# Substitutions in a nanobody designed against a DUF4142 protein

The target is a DUF4142 domain-containing protein from Asticcacaulis: MFMSPHNLTALLSNALPFPAAHKFNRSLTGAQFAARASMLNGCAIKLHRLAIERSSRAEVRDYARQMAEAHIWTAEALLTSVQSTHLHVELYQQPDDRHHRRLEALNLVALPDFDYDYIDAQNRLYMELIVLSEQYIETGADKALAFFATNTLSYLSHHLQQFAPLAGADCQ

The starting binder is a nanobody (VHH): QVQLVESGGGLVRTGGSLRLSCAASGSISGIGGFKWYRQAPGLQREWIATIPRYGPIFYASSVEGRFTGSRENEETVYLYLNNLEPEDTAVYYCEVRDSESFESYWGQGTQVTVSS

The predicted pose of the binder on its target:
């Protein structure tokens, strides 16, 4: 009858995915922001593609399709924003080791739990992008990248509220 | 094969507003979004906005806060140009890219002229 306990409550009530001390004590260069945003966006694409293949619920697959498409376009917008600056940065979309292991673990989750763990993984990833974007908006020097970060922050913050119904209901 | 038609350009005074539209026709099922560009005489084409089917709308810093993109439906997008300045005088183009072939399709453009 209840929402699955697959960390949804922990995501909503307990903490941001980044330690506060890290967030408050460090400025980001445009290159650092762009590289990390590109990697996290690539992780999002892979995550949503996994749900397209694994979820047994059509509404979850449809959601994941839309989100994968949104992140593909976000990756292109990031590249365009970098190109409007004088920054020299390589934009890799490959997950780092930590995110790769998270994706592999999600791929092994049994189907009754998959949708909950998928939304939990998405929400953790989106919190990473939100914190990264907030940090760059506060401390960053490149106007084009700050606007990119602002639009990303606004979009993802809105989206966190919409995820609970898809994670959710164990109710029939 | 996709055809694009931009419209809504014209002559306006400084501080004025226009609404541009881009309408796609043909094989539009593979269109994931629209991009707006502009080209002033003697200058390179400048990206100004990206309007994906899903996700946030992105703007060039030169137009952020003044221009607003919106989605009407899967085949039509708008670009609202507010607080226009003479520097905004250009031919405005839309582009779509097929999500499978990555082929780009362009419209013929619509002229925007901002007088002082």
């Amino acid at each position: 009858m209840f929402m699955s306990p697959h960390n949804l409550t922990a995501l909503l009530s307990n903490a941001l995915p980044f330690p506060a001390a890290h967030k408050f004590n460090r400025s980001l260069t445009g290159a650092q922001f762009a590289a990390r945003a590109s990697m996290l966006n690539g992780c999002a694409i892979k995550l949503h593609r996994l749900a397209i293949e694994r979820s047994s619920r059509a509404e979850v697959r449809d959601y994941a399709r839309q989100m994968a498409e949104a992140h593909i376009w976000t990756a292109e917008a990031l590249l365009t924003s970098v190109q409007s600056t004088h920054l020299h940065v390589e934009l890799y979309q490959q997950p780092d080791d930590r995110h790769h292991r998270r994706l592999e673990a999600l791929n092994l989750v049994a189907l009754p739990d998959f949708d909950y763990d998928y939304i939990d993984a998405q929400n953790r990833l989106y919190m990473e992008l939100i914190v990264l974007s907030e940090q760059y908006i506060e401390t960053g020097a490149d106007k084009a990248l700050a606007f990119f970060a602002t639009n990303t922050l606004s979009y993802l913050s809105h989206h966190l509220q919409q995820f609970a119904p898809l994670a959710g209901a164990d109710c029939q | 094969q996709v055809q694009l038609v931009e419209s809504g350009g014209g002559l306006v005074r400084t501080g004025g507003s226009l609404r541009l539209s881009c309408a796609a026709s043909g094989s539009i099922s593979g269109i994931g979004g629209f991009k707006w560009y502009r080209q002033a005489p003697g200058l390179q084409r400048e990206w100004i906005a990206t309007i994906p089917r899903y996700g946030p709308i992105f703007y060039a810093s030169s137009v952020e806060g003044r221009f607003t993109g919106s989605r009407e439906n899967e085949e039509t997008v708008y670009l609202y140009l507010n607080n226009l300045e003479p520097e905004d005088t250009a031919v405005y183009y839309c582009e779509v890219r097929d999500s499978e072939s990555f082929e780009s399709y362009w419209g013929q453009g619509t002229q925007v002229t901002v007088s002082s």

The site lies on the target's helices and combines acidic residues, E69 and E76, with aromatic ones, W73, F147, F148 and Y155. The nanobody meets it with its three complementarity-determining loops (CDRs) and part of its framework. Residues are numbered sequentially along each chain, without an antibody numbering scheme.

All structures here are computed, so every effect on binding is a prediction rather than a measurement. Each variant is made from, and compared with, the best design so far, called the parent.

## F102G

Binder F102, in CDR3, has no lasting contact with the target. Replacing it with glycine, which removes the whole side chain, is predicted to boost binding.

G102 makes no lasting contact either, although binder Y54 in CDR2 now rests against target A70. Glycine may let CDR3 settle more comfortably, but the contacts offer no direct explanation. This variant becomes the parent.

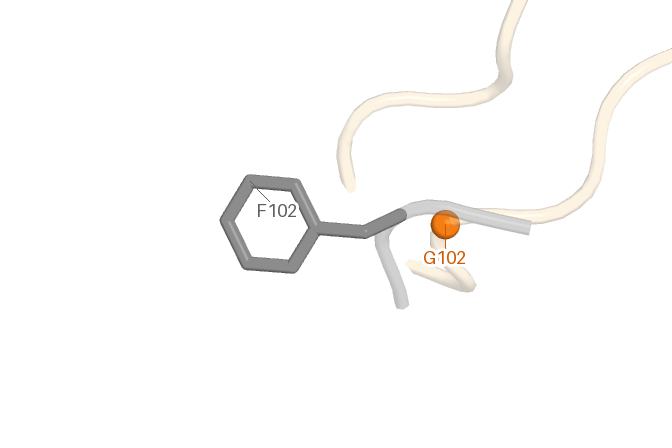
F102G, with the old side chain in gray and the new residue in orange; target residues, blue in close-ups, are too distant to be drawn here. Throughout, dashed lines are the polar contacts of just the one model drawn; the description keeps to bonds found in a majority of the models.

## G55E

In CDR2, binder G55 only grazes target A70 and Y155. A glutamate here is predicted to diminish binding sharply.

The variant cannot be placed on the target with confidence, so its contacts are unknown. There may be too little room for a charged side chain, or the loop may need a backbone shape that glycine adopts most easily. G55 stays.

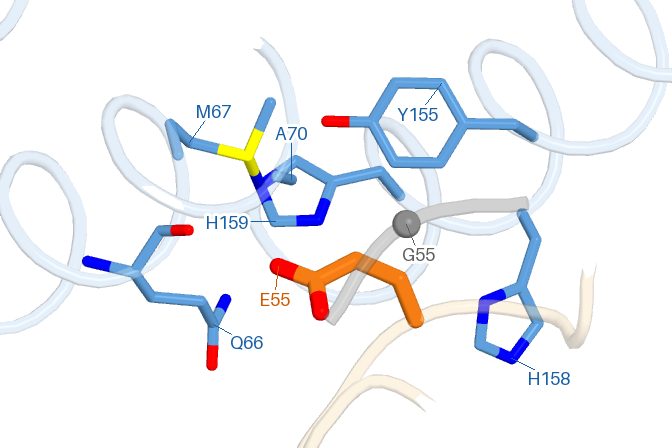
G55E, shown with target Q66, M67, A70, Y155, H158 and H159.

## F58Y

The ring of binder F58, also in CDR2, lies among target T74, A77, F148 and N151. Tyrosine adds a hydroxyl to its tip. The substitution is predicted to be very harmful, and the parent is kept.

Y58 retains the same neighbours and gains a hydrogen bond to T74, so the contacts alone do not explain the loss. Burying a hydroxyl in this partly nonpolar recess may cost more, in lost contact with water or in crowding, than the bond repays.

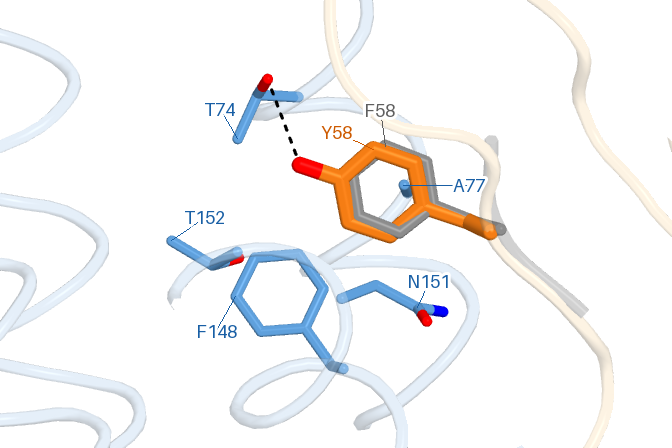
F58Y among target T74, A77, F148, N151 and T152.

## F58I

Isoleucine replaces the same binder ring, trading its flat contact with target T74, A77, F148 and N151 for a smaller, branched side chain. This is predicted to diminish binding greatly.

No reliable bound arrangement emerges. Since isoleucine is also nonpolar, hydrophobicity alone seems insufficient, and the recess probably needs the reach and breadth of an aromatic ring. The parent retains F58.

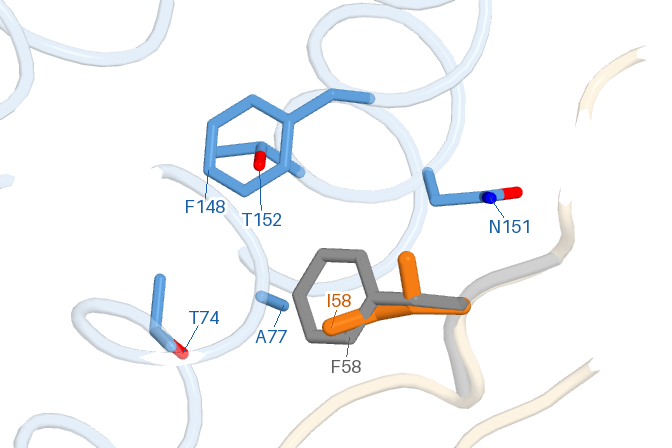
F58I laid onto the parent's pose, with target T74, A77, F148, N151 and T152.

## G30S and G32S

Two glycines in the binder's CDR1 become serines. G30 has no persistent target contact, while G32 forms a backbone hydrogen bond with target W73. Together the substitutions are predicted to be helpful, and both pass into the new parent.

S30 remains out of steady contact. S32 keeps the backbone bond, adds a further hydrogen bond to W73, and lies against both W73 and target E69. A small polar side chain plausibly fills space beside the tryptophan, and either serine could make the loop less floppy. This variant cannot separate their contributions.

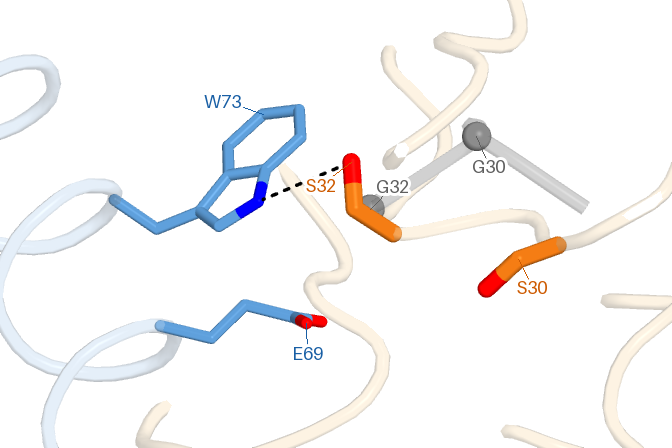
G30S and G32S, shown with target E69 and W73.

## Y54E

In the current parent, Y54 of CDR2 leans on target Q66 and E69. Exchanging it for glutamate is predicted to be strongly harmful.

The modelled complex is too uncertain to yield contacts. A likely reason for the loss is that glutamate removes a broad ring surface while bringing a negative charge close to E69. The substitution is dropped.

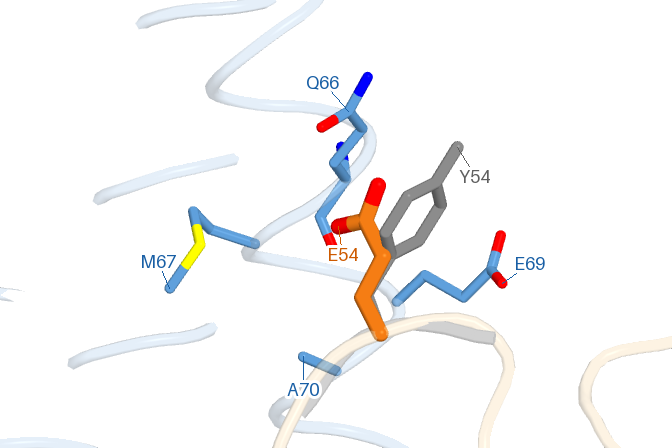
Y54E laid onto the parent's pose, with target Q66, M67, E69 and A70.

## S99G

Binder S99 sits in CDR3 without a steady partner on the target. Reducing it to glycine is predicted to boost binding, and the variant becomes the parent.

G99 gains no contact, and binder S32 loses its additional hydrogen bond to target W73 while keeping the backbone one. These changes do not account for the gain. As with F102G, greater freedom in the CDR3 backbone is a possible cause.

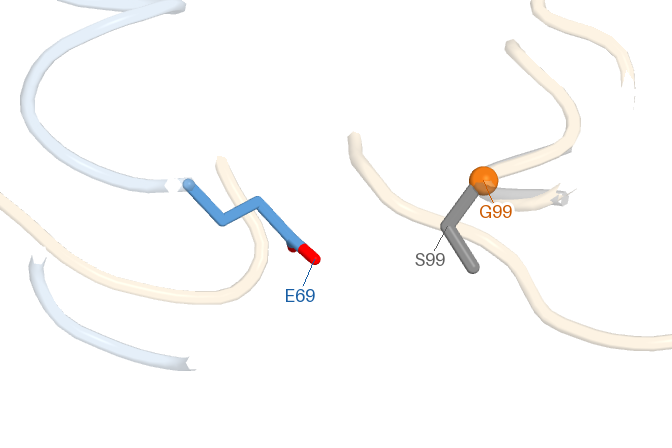
S99G, shown with target E69.

## Y54Q and G55E

This variant alters adjacent CDR2 residues. Binder Y54, which contacts target Q66 and E69, becomes glutamine, and G55, which skims target A70 and Y155, becomes glutamate. The pair is predicted to diminish binding severely.

Its position on the target is unresolved. G55E was very unfavourable alone in an earlier parent and could be enough to cause this result, leaving the effect of Y54Q unknown. Neither is retained.

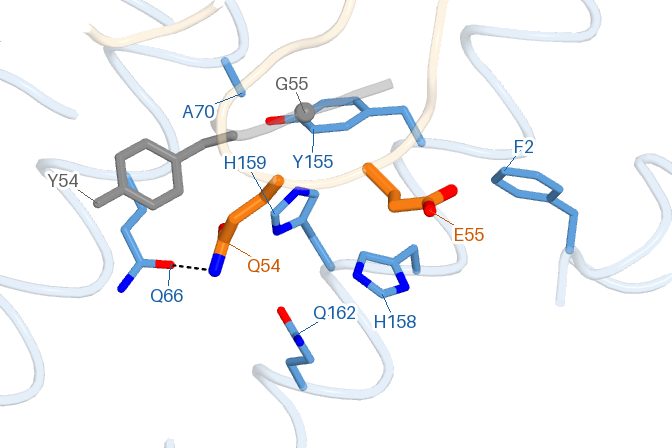
Y54Q and G55E, with target F2, Q66, A70, Y155, H158, H159 and Q162.

## K35N and P56Y

Binder K35, in CDR1, lies along target W73 and forms a salt bridge with E76, while binder P56, in CDR2, rests on target Y155. Changing them to asparagine and tyrosine, respectively, is predicted to be very harmful.

No dependable complex is obtained. Asparagine is too short and lacks the charge to mimic lysine, and tyrosine replaces a compact, loop-constraining residue with a bulky one. Either change, or both, could be responsible. The parent stands.

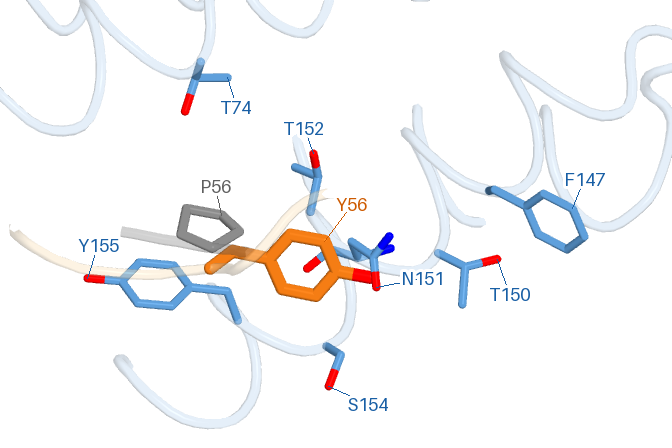
P56Y laid onto the parent's pose, with target T74, F147, T150, N151, T152, S154 and Y155.

## R97L

From CDR3, binder R97 also touches target W73 and pairs with the charge of E76. Substituting leucine is predicted to diminish binding, so arginine stays.

L97 still meets W73, but the salt bridge is gone. Elsewhere, binder I57 gains a backbone hydrogen bond to target N151, and binder S61 reaches target A144. These additions apparently fail to offset the lost charge pairing, which suggests that nonpolar contact is only part of arginine's role.

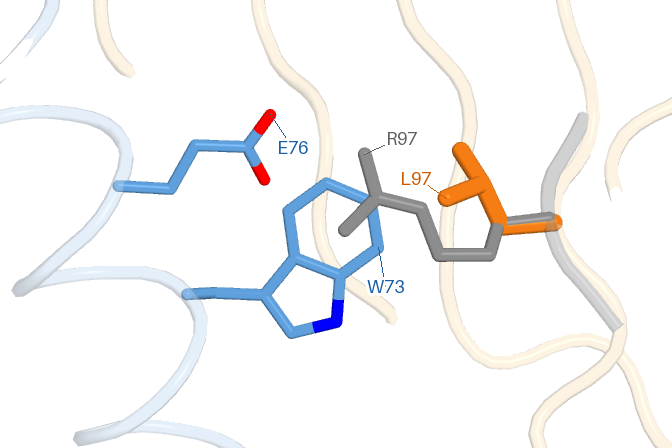
R97L beside target W73 and E76.

## Y54L

Leucine takes the place of binder Y54, the CDR2 ring lying against target Q66 and E69. The substitution is predicted to be highly harmful and is not carried forward.

L54 touches Q66 but no longer E69. Binder P56 picks up target N151, while binder S61 loses target K143, hinting at a small shift across the interface. Taken with Y54E, this suggests that tyrosine's long, flat side chain spans Q66 and E69 in a way that neither replacement can.

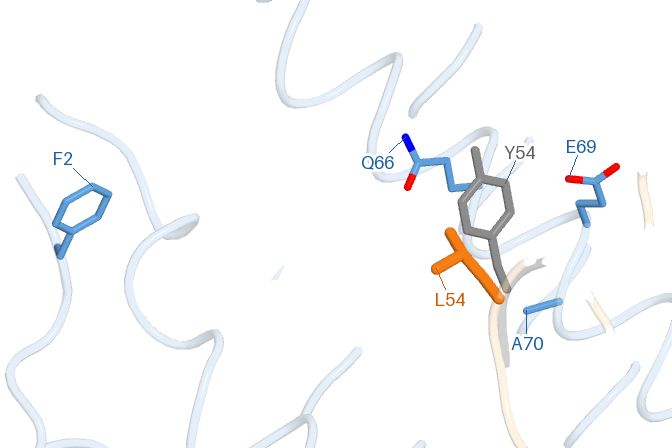
Y54L, with target F2, Q66, E69 and A70.

## S32A

Binder S32, in CDR1, now sits against target W73 and holds it through a backbone hydrogen bond. Alanine removes only the serine hydroxyl. This is predicted to be harmful, and S32 is kept.

A32 preserves both interactions, and binder I57 gains a backbone hydrogen bond to target N151, so the contacts leave the loss unexplained. The hydroxyl may support the loop's shape or suit the polar surroundings near target E69.

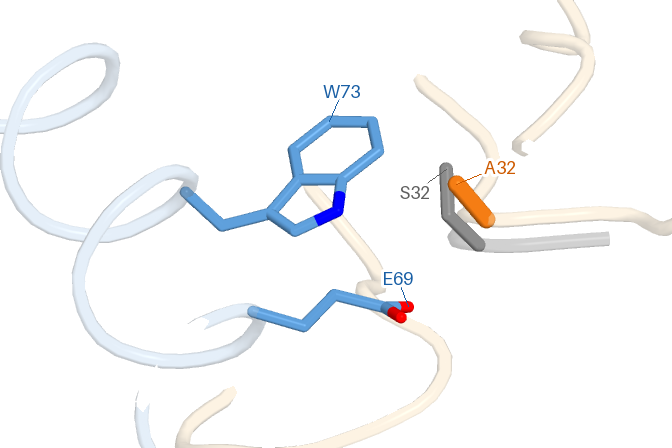
S32A beside target E69 and W73.

## F34W

Binder F34, in CDR1, makes only glancing contact with target W73. Enlarging it to tryptophan is predicted to be harmless, with binding about unchanged.

W34 is just as marginal to the interface, probably because the extra ring surface is not presented to the target. With no clear gain, the parent keeps F34.

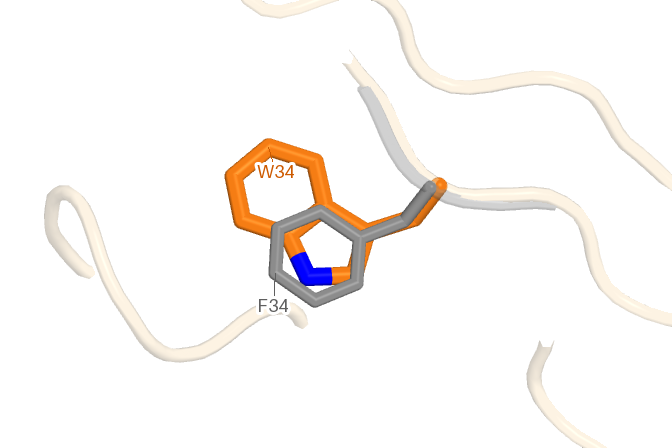
F34W, with no target residue near enough to be drawn.

## F58W

Tryptophan replaces binder F58 in the CDR2 contact with target T74, A77, F148 and N151. It is predicted to be harmless but brings no clear advantage, so the parent is unchanged.

W58 touches the same residues, while contact with target F147 passes from binder S61 to Y59. The recess seems able to accommodate a larger ring system. This supports the inference that isoleucine lacks the necessary shape, and that tyrosine's difficulty lies in its hydroxyl more than in its overall size.

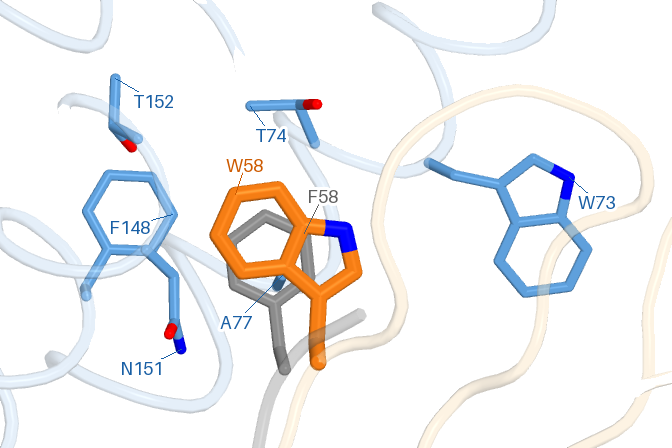
F58W among target W73, T74, A77, F148, N151 and T152.

## G33P

Binder G33, in CDR1, lightly brushes target W73. Proline at this position is predicted to diminish binding drastically.

The variant has no trustworthy placement on the target. Proline restricts the backbone and removes its amide hydrogen, which could distort the stretch that presents binder S32 and K35 to W73. Glycine is retained.

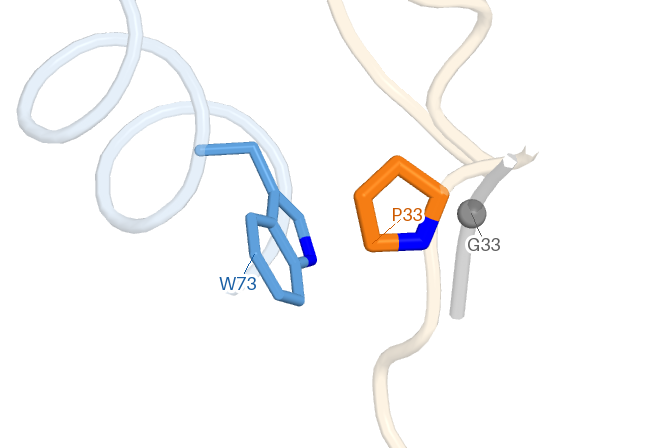
G33P laid onto the parent's pose, with target W73.

## The design carrying G30S, G32S, S99G and F102G

The best design overall carries these four substitutions, which together are predicted to boost binding greatly over the starting nanobody. Its interface is modelled with confidence.

Its sequence is: QVQLVESGGGLVRTGGSLRLSCAASGSISSISGFKWYRQAPGLQREWIATIPRYGPIFYASSVEGRFTGSRENEETVYLYLNNLEPEDTAVYYCEVRDGESGESYWGQGTQVTVSS

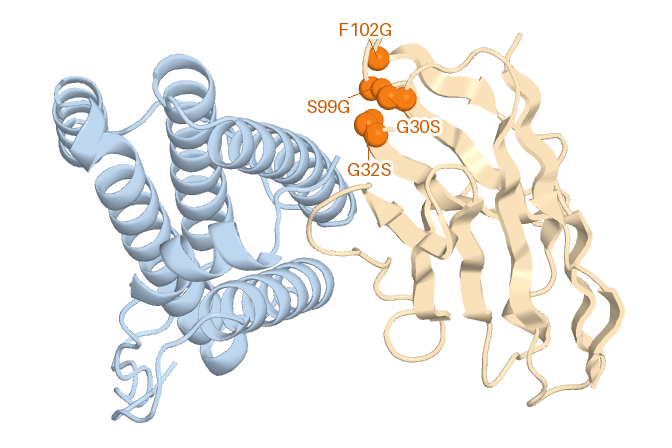
The whole final complex, with the target in pale blue, the binder in pale orange and the side chains that differ from the start as orange spheres.

## What this target asks of a binder

The predictions favour a binder that surrounds target W73 and answers the nearby acids with positive charge. Binder S32, K35, T50, P52 and R97 gather around W73, with K35 and R97 paired to target E76 and R53 to target E69. Binder P56 covers target Y155, and framework residues W47, S61 and E64 extend the interface to target T80, K143 and F147, although their individual contributions are untested.

In CDR2, the favoured side chains are tyrosine at 54, spanning target Q66 and E69, and phenylalanine or tryptophan at 58, in the recess beside target F148. Serine is preferred at 32 and arginine at 97. Glycine is favoured at 33 and 55, close to the target, and at 99 and 102, where its benefit appears indirect.

The predictions argue against glutamate at 54 or 55, leucine at 54 or 97, tyrosine or isoleucine at 58, alanine at 32, proline at 33, and K35N combined with P56Y. They favour preserving aromatic fit, charge pairing and glycine's backbone freedom over gaining a hydrogen bond at their expense.